# Reading a minibinder interface on a plant polymerase sequence

The target, an RNA-directed DNA polymerase sequence from Artemisia annua: MACLSSRGVAVSSSVCPLCESAQECIEHTLCECPLVRSIWLKCWAWWNIPPPPQLTIKDVIFRSMIPSNCKGVGKALQGVFYTLMWSIWKWRNKVLHSHPDLKSAARHEDIFPQVQSLSLLWISNRCNKKSFDWKNWISNPRGVFN

The starting binder, 82 residues long: DFDELKEQYEDVLELYEDVLDYYEFLEEAVEEGPGDDGDDGDELLEMLEEYEMLLDFLKILLEIIEPELEEERRRRRRRRRR

Co-folded model of the target and the binder:
Amino acid sequence: MACLSSRGVAVSSSVCPLCESAQECIEHTLCECPLVRSIWLKCWAWWNIPPPPQLTIKDVIFRSMIPSNCKGVGKALQGVFYTLMWSIWKWRNKVLHSHPDLKSAARHEDIFPQVQSLSLLWISNRCNKKSFDWKNWISNPRGVFN
Amino acid sequence: DFDELKEQYEDVLELYEDVLDYYEFLEEAVEEGPGDDGDDGDELLEMLEEYEMLLDFLKILLEIIEPELEEERRRRRRRRRR
Repeated sequence: MACLSSRGVAVSSSVCPLCESAQECIEHTLCECPLVRSIWLKCWAWWNIPPPPQLTIKDVIFRSMIPSNCKGVGKALQGVFYTLMWSIWKWRNKVLHSHPDLKSAARHEDIFPQVQSLSLLWISNRCNKKSFDWKNWISNPRGVFN
Repeated sequence: DFDELKEQYEDVLELYEDVLDYYEFLEEAVEEGPGDDGDDGDELLEMLEEYEMLLDFLKILLEIIEPELEEERRRRRRRRRR
């Protein structure tokens, strides 16, 4: 019952804890929030993907922004997207549950290095590759699978 | 396509079930173990909160993927009926 009560409390919040400027829904929280868009922009730059003008969760699940010349890296990029969404969810929850005096600091945390490190760990487990070069992952993630 | 989406769904579901098992183990440990010991109890409660948050996220993913998987299954059935 305690787990259901805490889930009910989270559902009762109507304003996005990150931007405090819009109604929270899953599309806003994971894709549309201006603070979240900043993280996605880093991801697009990292993978050299032109930023889509409007990102939807369906685009993330289907990887709609990937041209045909990138299809060989689809599973790796899926892992990156899942870890990015998970990291955003953790970030949102940390801000939501932080003491009022600490919310600004939590909001200003840079979660992107965590996304890069966690995604490498996740992909290493799925690809059975003995080692991935961290520097190559940061600088040229498309090239890691050549 | 349907097979890739089904694989995604099954992977997320398997992870959800594994995390739920760990969550239930931690929950029992909090109730039976060193709940009155302070430091160990606080660490277990923090782990419990982290796993609860992960379960919520995985459930959201399943709720996102499931309707898309069902729509692709319907498309497959319609093509077969032709």

The site is mostly helical. The binder's first helix uses E4 and E7 to form salt bridges with the target's R63 and K75, while L5 rests on target F62 and Q8 meets target Q78 and Y82. Its second helix lays a row of hydrophobic side chains across the target's Y82, M85, W86 and W89 and a neighboring patch of isoleucines, then reaches target K58 with E68.

None of these binders has been made or assayed; all structures and binding effects are computed. Each step mutates the baseline, meaning the best design so far, and is compared with it. Mutations always refer to the binder.

## Contacts around target Y82 and W86

Is the Q8K+I64V variant predicted to be a stronger binder than the baseline, or a weaker one? A much weaker one, so the starting design stays. Binder Q8 lies against target Q78 and hydrogen bonds to Y82. The lysine hydrogen bonds to Q78 instead, leans on target I61 and F62, and brings a positive charge close to R63. The pose shifts, and binder E4 loses its salt bridge to that arginine. On the second helix, V64 still touches target I57 and I61. Charge repulsion is a plausible cause, though the two mutations are not separated.

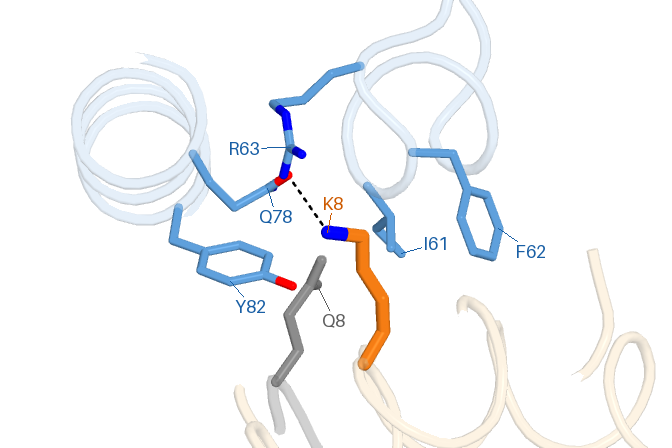
Q8K beside target I61, F62, R63, Q78 and Y82, with the old side chain in gray, the new one in orange and target residues in blue. Each close-up shows one of several predicted models, with close polar atoms joined by dashes; a bond that most other predictions lack is treated as absent in the text.

Does M53D impair predicted binding? No; binding is left about intact, and the baseline keeps its methionine. M53, on the second helix, touches target W86, K90 and N93 and makes a backbone hydrogen bond with W89. The short, charged aspartate retains only W86, in a shifted pose. That so much contact can go at so little cost suggests the interface does not depend heavily on this side chain.

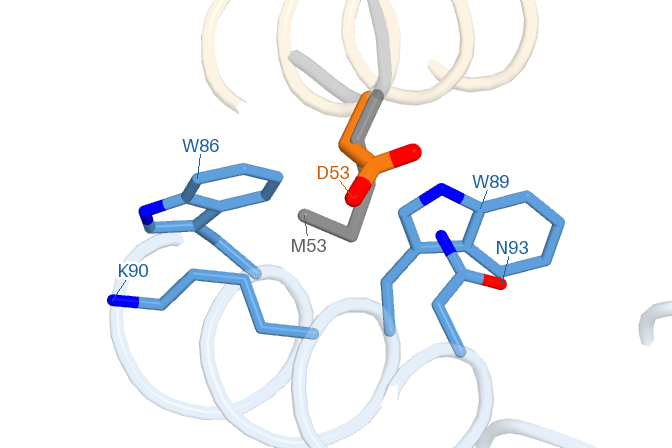
M53D with target W86, W89, K90 and N93.

If L61I went into the binder, would the modelled complex be more or less stable? More stable, and this variant becomes the baseline. Leucine at this second-helix position touches target Y82. Isoleucine keeps that contact and adds M85 as the pose adjusts. The two side chains are equally large, but isoleucine branches closer to the backbone, so the gain probably comes from a better fit to this nonpolar surface.

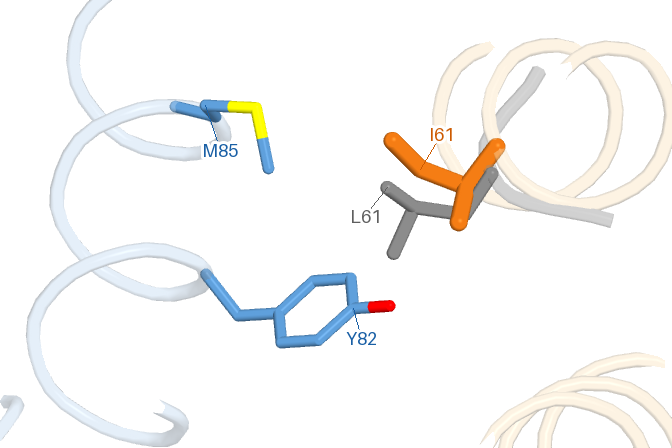
L61I with target Y82 and M85.

What does F57L+I65L do to the binder's predicted affinity? It lowers it sharply, and neither mutation is kept. L57 reaches the same target residues as F57, namely M85, W86 and W89, while L65 adds target F62 to its contact with target I61. But the binder shifts: Q8 leaves target Q78, and M53 loses both W86 and its hydrogen bond with W89. New contacts from binder D11 to K75, E50 to K90 and Y51 to W86 do not compensate. Leucine may fill the space by the tryptophans less well than a flat ring, although I65L could also be responsible.

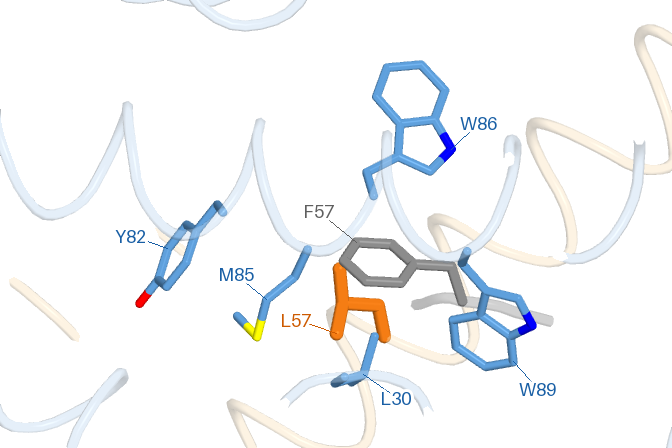
F57L with target L30, Y82, M85, W86 and W89.

## The polar contacts and their neighbors

What is the expected binding outcome of E4Q+E7N? Probably greatly diminished binding, so the baseline stands. The two first-helix glutamates pair with target R63 and K75. Their amide replacements can hydrogen bond but carry no charge, and the variant cannot be placed on the target with confidence. The salt bridges appear to help anchor this helix, though their individual shares are unknown.

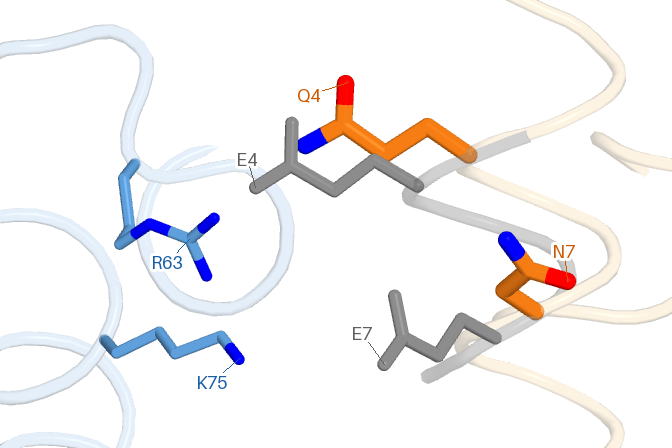
E4Q+E7N with target R63 and K75.

Would Q8F be expected to make a stronger binder or a weaker one? A far weaker one, and it is dropped. Phenylalanine lies against target Q78 and Y82 but cannot make glutamine's hydrogen bond to the tyrosine. Binder V12 also loses touch with Y82, and binder I65 with target I61. The ring seems to sacrifice a polar link while disturbing the packing around it.

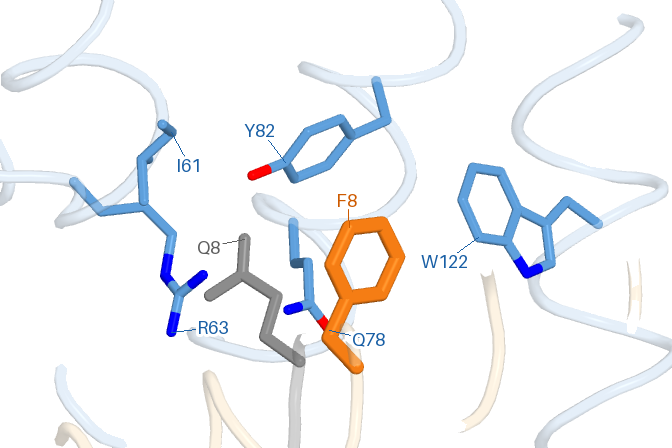
Q8F with target I61, R63, Q78, Y82 and W122.

Is I64E+E68D predicted to impair binding? Yes, severely; the baseline is unchanged. Binder I64 sits against the target's isoleucine patch at I57, and E68 lies along K58 and F62, forming a salt bridge with the lysine. The variant has no reliable modelled placement, so its contacts cannot be read. A charge on that greasy patch is likely to be costly, and the shorter aspartate may struggle to reach K58. Either or both could explain the loss.

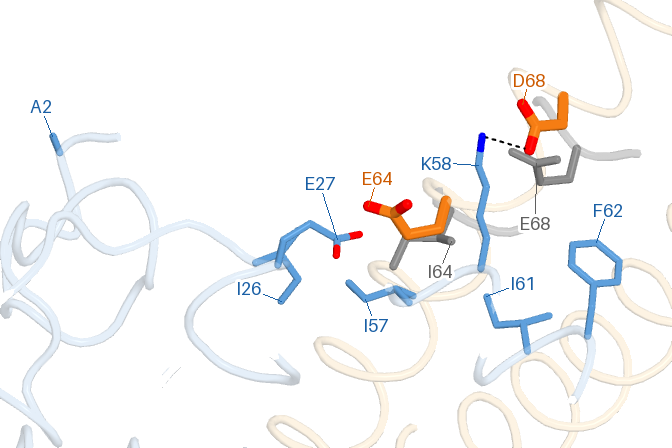
I64E+E68D with target I26, I57, K58, I61 and F62 among the surrounding residues.

## The surface around target W86

With L54W in the binder, is the computed complex more or less stable? Much less stable, so leucine stays. Both side chains touch target W86 from the second helix, but with tryptophan the pose moves and binder Q8 comes away from target Q78. Binder D11 gains a salt bridge to K75 and L15 a contact with W122, without rescuing the design. The large ring probably does not fit where leucine does.

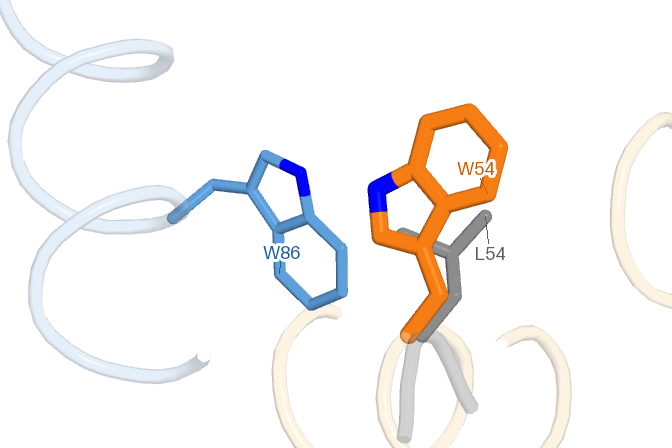
L54W with target W86.

How does E50K affect predicted affinity? It lowers it a great deal and is not carried forward. E50, on the second helix, only grazes target W86 and K90. The lysine still brushes W86 but no longer K90, and farther along the helix binder E68 loses target F62. Placing a positive charge near K90 may be unfavorable, but such faint contacts do not fully explain so large a loss.

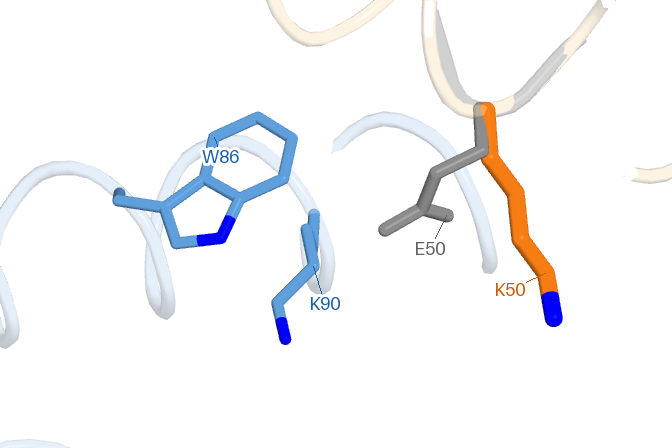
E50K with target W86 and K90.

What binding outcome is expected from E50Y+D56E? Probably improved binding, and the pair joins L61I in the baseline. Y50 settles against target W86, which glutamate only grazed. Nearby on the second helix, D56 touches target V9, whereas E56 leaves it and makes light contact with W89 and N93. An aromatic ring against the tryptophan is an appealing explanation, but neither mutation is tried alone, so the credit belongs to the pair.

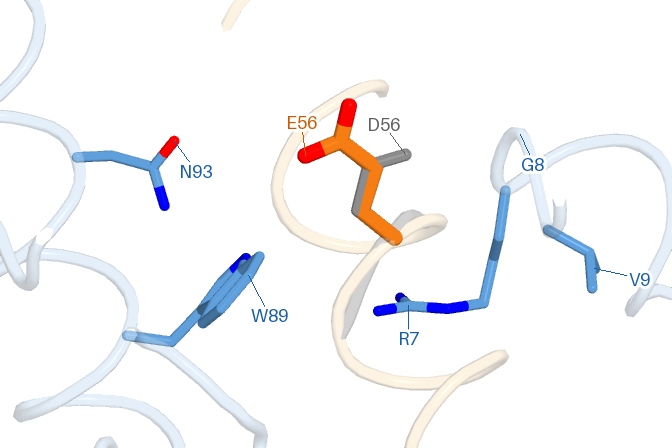
D56E with target R7, G8, V9, W89 and N93.

## The first helix against target F62 and Q78

Which better describes the modelled Q8Y variant: stronger than the baseline, or weaker? Far weaker, and glutamine is retained. In this baseline, Q8 touches target Q78 and hydrogen bonds to both Y82 and the backbone of target I61. Tyrosine rests on Q78 and Y82 but makes neither bond, despite its hydroxyl. Together with Q8F, this suggests that the position needs a slender side chain with well-placed polar groups.

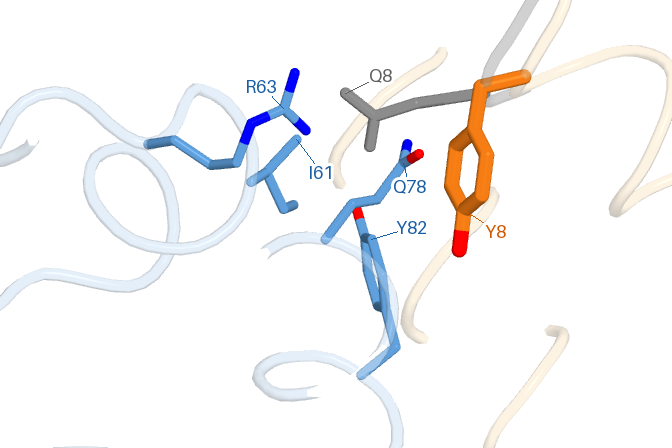
Q8Y with target I61, R63, Q78 and Y82.

Does L5V harm binding in the prediction? No; binding is essentially preserved, and the baseline stays as it is. Leucine and valine both touch target F62. The smaller hydrophobic side chain apparently covers enough of that ring.

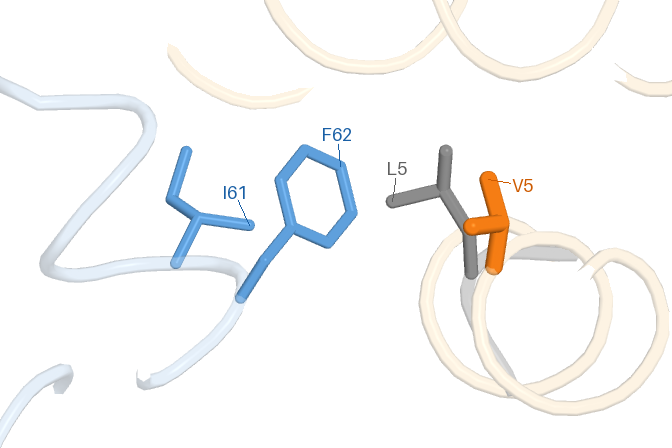
L5V with target I61 and F62.

Would Q8Y+E52R leave the modelled complex more or less stable? Much less stable, and both mutations are discarded. Y8 again lacks glutamine's hydrogen bonds and here touches only target Q78. Binder E7 loses its salt bridge with K75, and V12 its contact with Y82. Position 52, on the second helix, has no lasting target contact with either residue. Since Q8Y alone causes a large predicted loss, it is the likely cause here too.

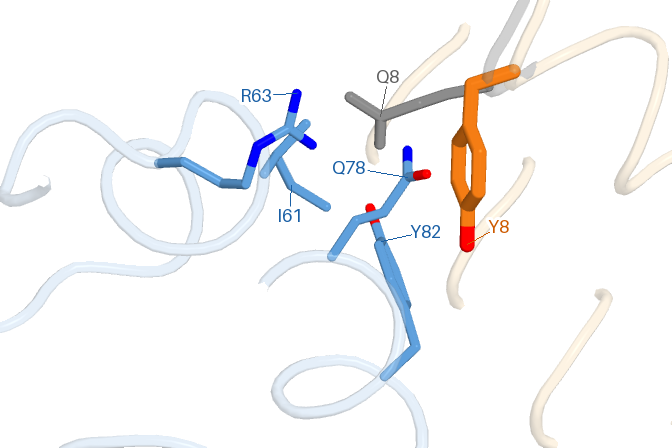
Q8Y, from the Q8Y+E52R variant, with target I61, R63, Q78 and Y82.

## The edges of the interface

What does E52R+E63D do to computed affinity? Nothing meaningful; it holds steady, and the baseline is kept. Position 52 stays clear of the target. E63, also on the second helix, just brushes target R7, and the shorter aspartate gives up that contact. The tolerance of E52R here supports blaming Q8Y in the previous step.

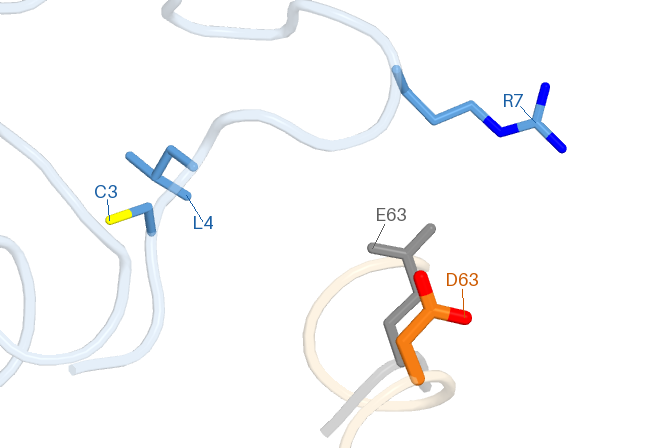
E63D with target C3, L4 and R7.

What is the expected outcome of V19A? Probably unchanged binding, so it is not adopted. Neither valine nor alanine at this first-helix position makes a steady contact with the target, so trimming the side chain takes nothing evident from the interface.

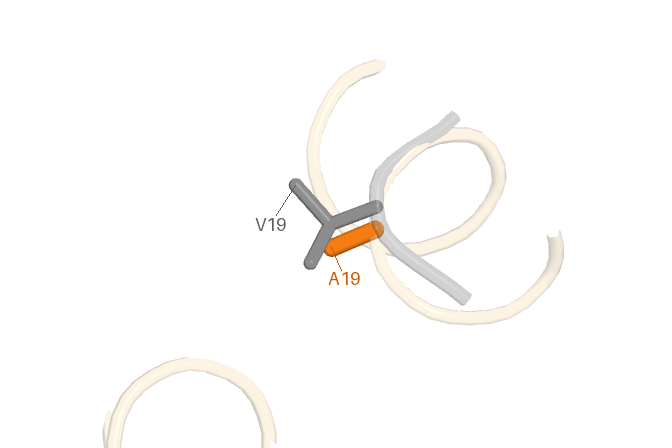
V19A, with no target residue close enough to be drawn.

Is the E63S variant predicted to bind more strongly than the baseline, or more weakly? Neither; it binds about equivalently, and glutamate stays. Serine removes both the negative charge and the faint contact with target R7. With aspartate also tolerated, that contact appears to contribute little.

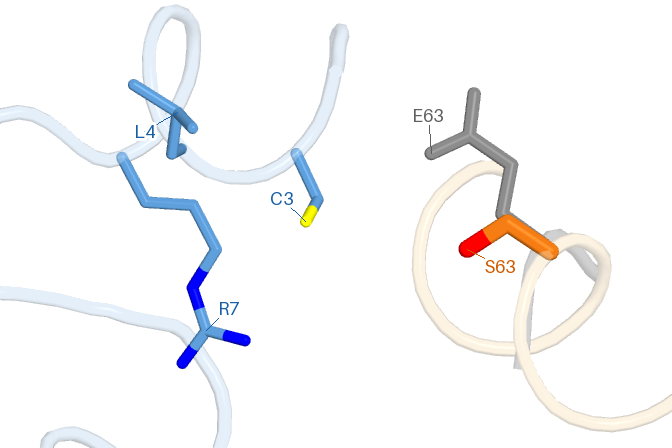
E63S with target C3, L4 and R7.

## What the target wants from a binder

The best design carries E50Y+D56E+L61I. It has a confidently modelled interface and is predicted to bind better than the starting design.

Its sequence: DFDELKEQYEDVLELYEDVLDYYEFLEEAVEEGPGDDGDDGDELLEMLEYYEMLLEFLKIILEIIEPELEEERRRRRRRRRR

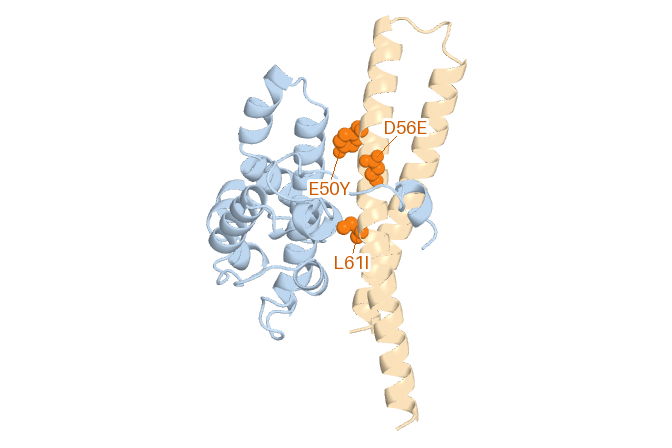
The final complex, with the target in pale blue, the binder in pale orange and the side chains that differ from the start as orange spheres.

The predictions favor a second helix with a closely fitted hydrophobic face. Binder I61 suits target Y82 and M85 better than leucine does, and L54 suits W86 better than tryptophan. Y50 against W86 is favored in combination with E56. F57 spans target M85, W86 and W89, I60 meets I26 and W89, and I64 meets I57. These are sensible to retain, along with I65, although I60 is never varied and the evidence for the others comes from paired mutations.

The predictions also favor polar anchors. Glutamine at binder position 8 hydrogen bonds to target Y82 and the backbone of target I61, and every variant that replaces it fares far worse. Acidic binder residues meet the target's positive charges: E4 with R63, E7 with K75, E68 with K58 and, in the final model, D11 with R126.

The changes to avoid are aromatic rings at binder position 8, tryptophan at 54, lysine at 50, and the pairs Q8K+I64V, F57L+I65L, E4Q+E7N and I64E+E68D. Binder positions 5, 19, 52, 53 and 63 accept the substitutions tried with little predicted effect, and so appear to offer the most freedom.